# Editing a nanobody against redox-active disulfide protein 1

The starting design was a 120-residue nanobody modelled against redox-active disulfide protein 1 from the Methanomada group. It sat across several target loops and a neighboring helix.

Target: MVKVEVFTSPMCPHCPAAKRVVEEVAKEMPIEVEYIDVTQNPQKAMEYGIMAVPTIVIDGEIEFIGAPTKEALIEAIKKRL

Starting nanobody: EVQLVESGGGLVQPGGSLTLSCAASGFTIRNYNLAWYRQAPGKKRELVAGVFVDGLRYYMDSVKGRFTISRDNAKNSVYLQMNSLRAEDTAVYYCAAYDARRPREEPDYWGQGTLVTVSS

The two are predicted to dock like this:
């Protein structure tokens, strides 16, 4: 199952948009979604060198910085299927 | 006219302390995530520490407990306090700024760097 990790923070203005897109795609595709609040797990964010939120990591690779379009997210997931 | 200017580098003995400063001009840091990177001769530039707009701070493992990043939005500056310095901390240190409202992979701005040499 393709794993999608969404790195967020409490004061992130674009994180709600990224969450909506990811949730819409999860209704259509078999993905495992994990939301990672960087204030609660800063070491995981550091392991990827994340300095911007939202950041979307797919199967261990950073794919999007900022909120993607639904179409772009679907396309990126399809490359791993 | 946008600039990040690092200062405070120099020669210091092992076990010593040094404070790096990075002053921003031409923009306000309030909406930026800020980072210190370093590059030793012949090595890749590496992220040392970061501070987000919401106050989150994090550090590479080798500097954790020794280095402290901080920001002062009123002074438009970011700092790196370096304690218990070691020879392997010798590098050019760079300040970097990421616009938190327009997330990108690369920083929007880089400083020119300040040299830190840890040597007896």
């Amino acid at each position: 199952m393709v794993k999608v990790e969404v790195f967020t923070s409490p004061m992130c203005p674009h994180c709600p948009a990224a969450k909506r897109v990811v949730e819409e795609v999860a209704k259509e595709m078999p993905i495992e979604v994990e939301y990672i609040d960087v204030t609660q797990n800063p070491q995981k964010a550091m392991e990827y060198g994340i300095m911007a939120v939202p950041t979307i990591v797919i199967d261990g690779e950073i794919e999007f910085i900022g909120a993607p379009t639904k179409e772009a997210l679907i396309e990126a997931i399809k490359k791993r299927l | 006219e946008v600039q990040l200017v690092e200062s405070g580098g120099g020669l210091v003995q092992p076990g010593g302390s040094l404070t790096l400063s990075c002053a921003a001009s031409g923009f306000t840091i309030r909406n930026y995530n800020l980072a210190w990177y370093r590059q030793a001769p012949g090595k890749k530039r590496e992220l040392v520490a970061g501070v987000f707009v919401d106050g989150l701070r994090y550090y590479m493992d080798s500097v954790k407990g020794r280095f402290t990043i901080s920001r002062d939005n009123a002074k438009n500056s970011v700092y790196l306090q370096m304690n218990s310095l070691r020879a392997e901390d010798t590098a050019v240190y760079y300040c970097a700024a990421y616009d938190a409202r327009r997330p990108r992979e690369e920083p929007d701005y880089w400083g020119q760097g300040t040299l830190v040499t840890v040597s007896s």

All structures and binding effects here were computed, not measured. Residues are numbered sequentially along each chain, without an antibody numbering scheme.

Much of the interface gathered around target M51. Binder A35, L47, F52, Y58 and Y98 packed against it, while binder N33 hydrogen-bonded to its backbone. The binder's CDR2 also reached target S9, M11, V38, T39, P42 and M46, and its CDR3 met target H14, V53, I65 and G66. Each mutant was made from, and compared with, the template: the best design up to that point.

## R to L at position 104

Binder R104, in CDR3, only grazed target A52 and I65. Changing it to leucine decreased the predicted affinity. The mutant could not be placed reliably on the target, so its contacts offered no explanation.

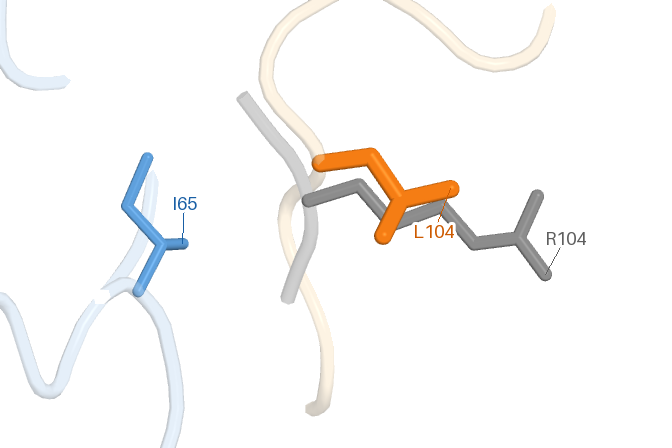
R to L at position 104 near target I65, with the mutant laid onto the template's pose, the old side chain gray, the new one orange and the target blue. Each close-up shows one of several predicted models, with close polar atoms joined by dashes; the discussion ignores those that don't recur across predictions.

## D to E at position 54

Binder D54, in CDR2, hydrogen-bonded to target S9 and rested against M11. Here glutamate raised predicted binding, and the mutant became the template. E54 kept those contacts, added packing against target P10 and T39, and hydrogen-bonded to the M11 backbone. Its extra methylene probably carried the same acidic group farther into this loop.

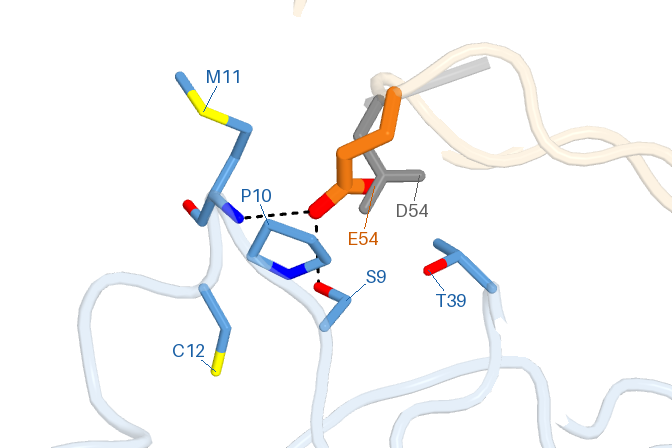
D to E at position 54, with target S9, P10, M11, C12 and T39.

## A to V at position 35

Binder A35, in CDR1, lay against target M51. All told, the valine mutant was predicted to bind far more weakly. No reliable pose emerged, though a plausible reading is that two more methyl groups crowded the space M51 needed.

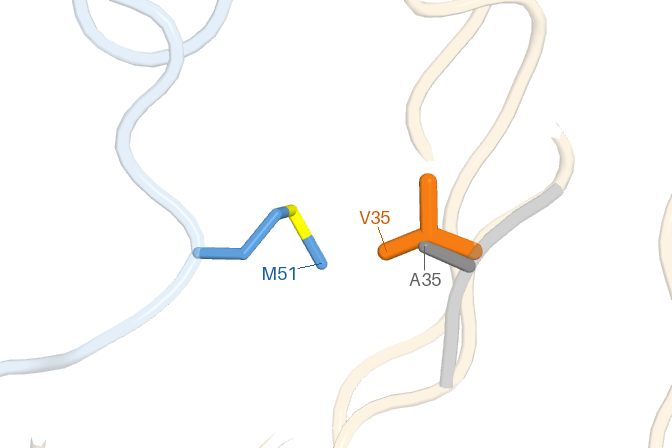
A to V at position 35, with target M51.

## L to V at position 56

Binder L56, in CDR2, touched target V38, T39 and P42. Predicted binding by the valine mutant far surpassed that of the template, and the edit was carried forward. V56 kept T39 and P42 but let go of V38, so added contacts did not explain the gain. A shorter side chain may have let the surrounding loop settle better.

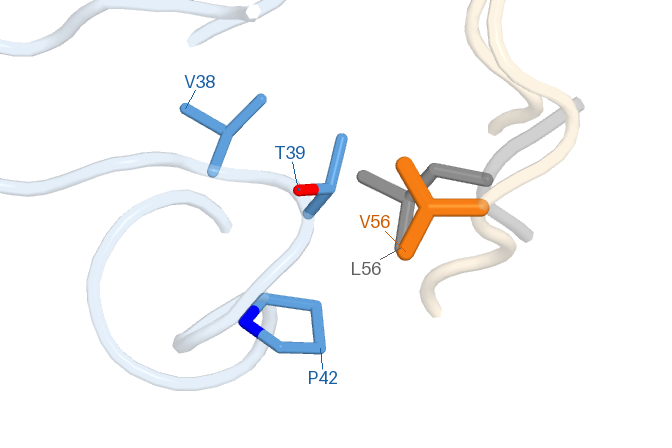
L to V at position 56, with target V38, T39 and P42.

## F to W at position 52

Tryptophan replaced binder F52, a CDR2 residue lying against target V38, M51 and V53. The computed outcome was essentially no change, and the template kept phenylalanine. The larger ring held those contacts and added target I50 and A52. There was apparently room for it, but little to gain.

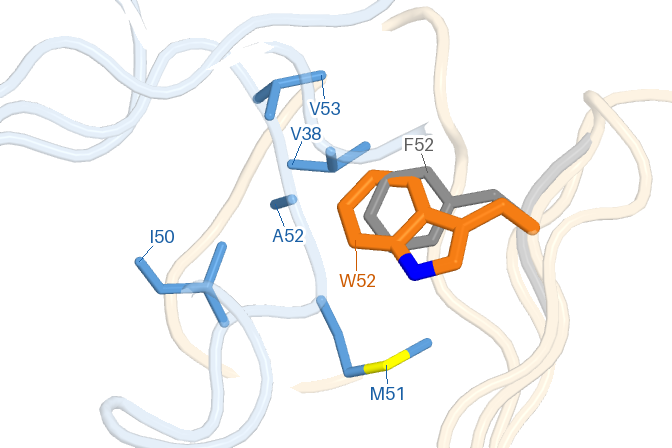
F to W at position 52, with target V38, I50, M51, A52 and V53.

## G to N at position 50

Binder G50, in CDR2, scarcely reached target M51. The change to asparagine sharply decreased the predicted affinity. N50 packed against M51, but binder A35 lost that same partner, binder L47 lost target G49, and binder P103 lost target H14. The new side chain seems to have acted as a wedge, disturbing even distant contacts.

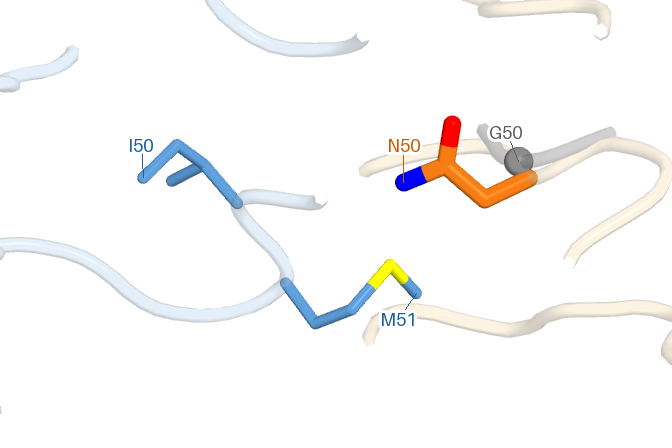
G to N at position 50, with target I50 and M51.

## Y to F at position 59

Binder Y59, in CDR2, brushed target M46. Here phenylalanine kept predicted binding steady, and the template stayed as it was. F59 made only glancing contact with target Q43 and M46, suggesting that the missing hydroxyl had contributed little.

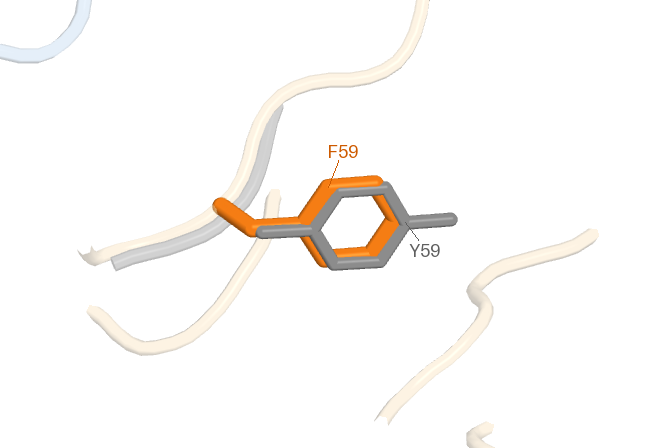
Y to F at position 59, with no target residue close enough to draw.

## R to N at position 101

Binder R101, in CDR3, hydrogen-bonded through its backbone to target H14. All told, the asparagine mutant was expected to bind about as well as the template, and it was not adopted. The hydrogen bond survived, presumably because it did not depend on the side chain.

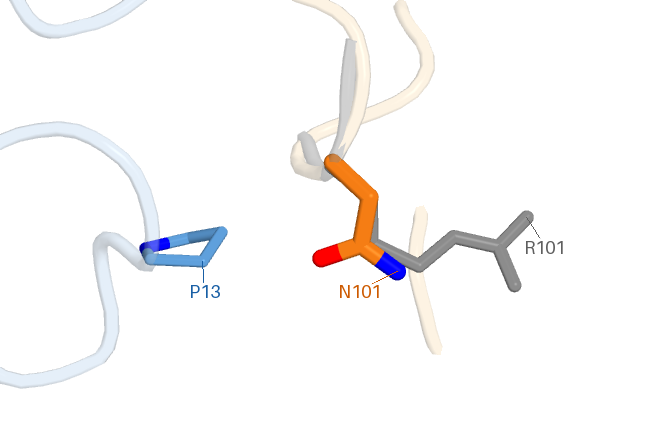
R to N at position 101, with target P13.

## Y to W at position 59

Binder Y59, still just brushing target M46, was changed to tryptophan. Modelled binding by this mutant trailed that of the template. W59 also only skimmed M46, while binder L47 lost M46 and binder F52 lost target V53. The bulkier ring may have shifted its neighbors without supplying a useful contact of its own.

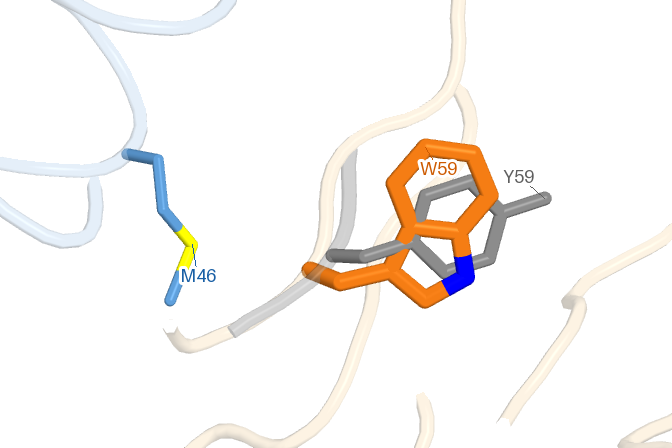
Y to W at position 59, with target M46.

## G to L at position 50

Leucine replaced binder G50, which had only faint contact with target M51. The predicted outcome was a steep decline in binding. The mutant had no dependable pose. Since polar asparagine and nonpolar leucine both fared badly, the likely problem was lack of room.

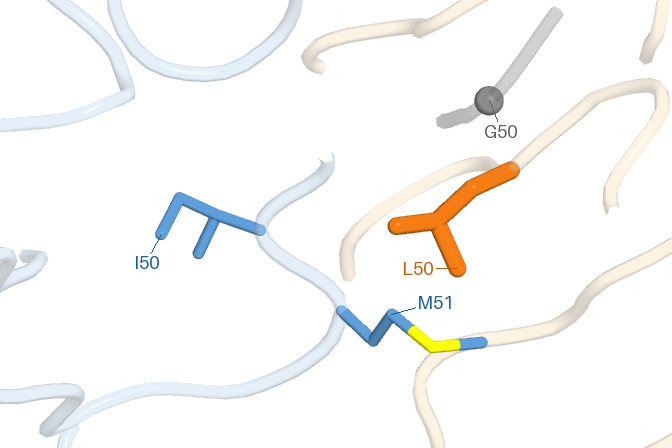
G to L at position 50, with target I50 and M51.

## V to M at position 56

Binder V56 rested against target T39 and P42. Changing it to methionine decreased the computed affinity. M56 reached target V38 as well, but binder Y58 lost its contact with P42. As with leucine, a longer side chain may have kept nearby residues from seating well.

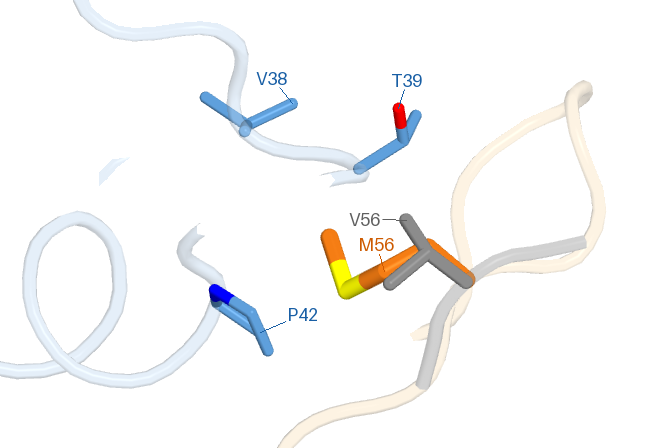
V to M at position 56, with target V38, T39 and P42.

## R to G at position 57

Binder R57, in CDR2, made marginal contact with target P42. Here glycine left predicted binding about level, and the template kept arginine. G57 still grazed P42, although binder F52 lost target V53. The arginine side chain appeared to matter little to the interface.

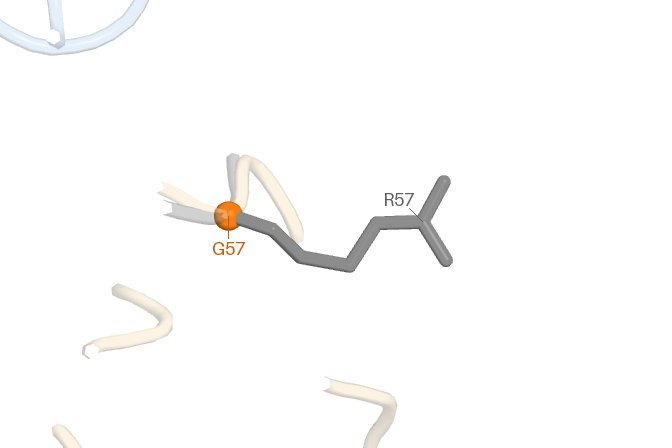
R to G at position 57, with no target residue close enough to draw.

## Y to L at position 58

Binder Y58, in CDR2, lay across target P42, M46 and M51. All told, the leucine mutant was predicted to bind more strongly, and it became the template. L58 kept P42 and M46 and gave up M51, while binder V56 gained target V38. A smaller hydrophobic side chain probably let this stretch of CDR2 fit more snugly.

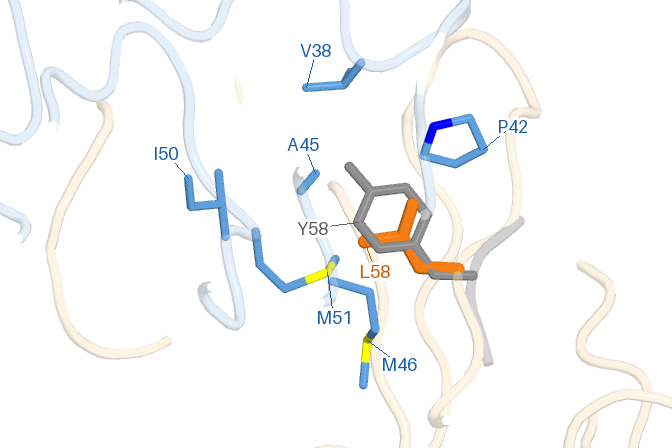
Y to L at position 58, with target V38, P42, A45, M46, I50 and M51.

## E to D at position 54

Binder E54 touched target P10, M11 and T39 and hydrogen-bonded to S9 and the M11 backbone. With aspartate restored, predicted binding fell short of the template's. D54 kept both hydrogen bonds but no longer touched P10, and the binder's own V53 lost target M11. This suggests that glutamate's advantage lay in reach and packing more than in an extra hydrogen bond.

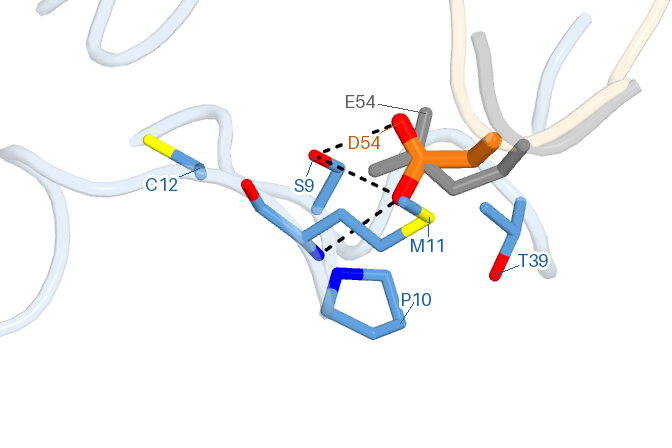
E to D at position 54, with target S9, P10, M11, C12 and T39.

## P to V at position 103

Valine replaced binder P103, a CDR3 residue set against target H14 and V53. The modelled outcome was a decline in binding. V103 kept both partners and added target P54, I65 and G66, but binder V56 lost target V38. Proline's rigid ring may have held CDR3 in a shape that suited the whole interface.

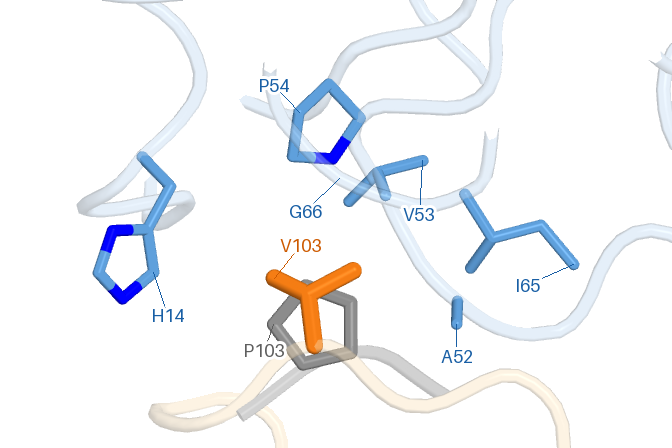
P to V at position 103, with target H14, A52, V53, P54, I65 and G66.

## V to L at position 56

Binder V56 now touched target V38, T39 and P42. Changing it back to leucine greatly decreased the predicted affinity. L56 met the same residues, while binder E54 lost target T39. That loss alone hardly explained so large a drop, but it fitted the idea that extra length here unsettled the rest of CDR2.

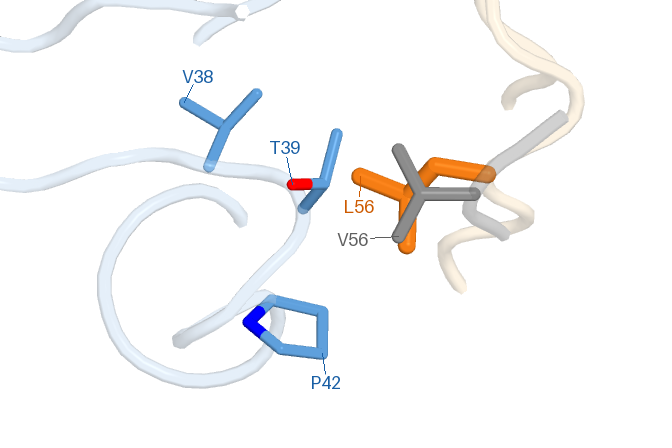
V to L at position 56, with target V38, T39 and P42.

## The resulting design

The best design carried three edits, all in CDR2: D to E at position 54, L to V at position 56 and Y to L at position 58. It was predicted to bind far better than the starting nanobody, with a confidently modelled interface.

Final nanobody: EVQLVESGGGLVQPGGSLTLSCAASGFTIRNYNLAWYRQAPGKKRELVAGVFVEGVRLYMDSVKGRFTISRDNAKNSVYLQMNSLRAEDTAVYYCAAYDARRPREEPDYWGQGTLVTVSS

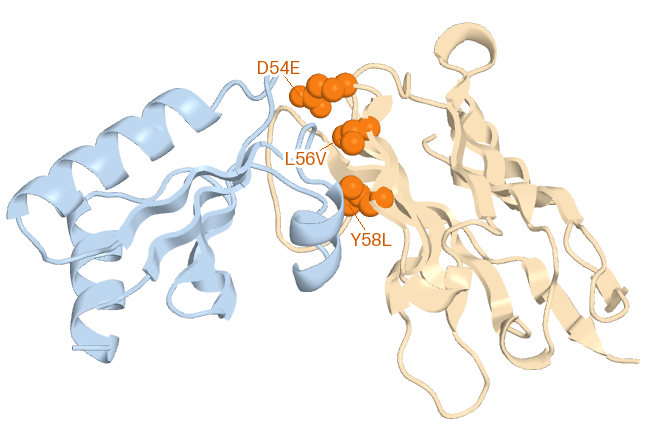
The whole final complex, with the target pale blue, the binder pale orange and the side chains that differ from the start as orange spheres.

## What this target wants from a binder

The predictions favored a hydrophobic cradle with room for target M51. Binder L47, F52 and Y98 lined it, and binder N33 hydrogen-bonded to the methionine's backbone. Either phenylalanine or tryptophan served at position 52, but alanine at 35 and glycine at 50 were best left alone: every enlargement tried there was very costly.

Along CDR2, they favored the longer acid, glutamate, at position 54 to reach target S9 through M11. Against target V38, T39, P42 and M46, they favored compact hydrophobic residues: valine over leucine or methionine at binder position 56, and leucine over tyrosine at 58. In CDR3, proline was preferred to valine at 103, flanked by a backbone hydrogen bond from position 101 to target H14 and by E105 packing against target I65.

The side chains at binder positions 57 and 101 looked more forgiving, and position 59 accepted phenylalanine but not tryptophan. Above all, the predictions argued against bulk that gains a local contact at the expense of the fit elsewhere.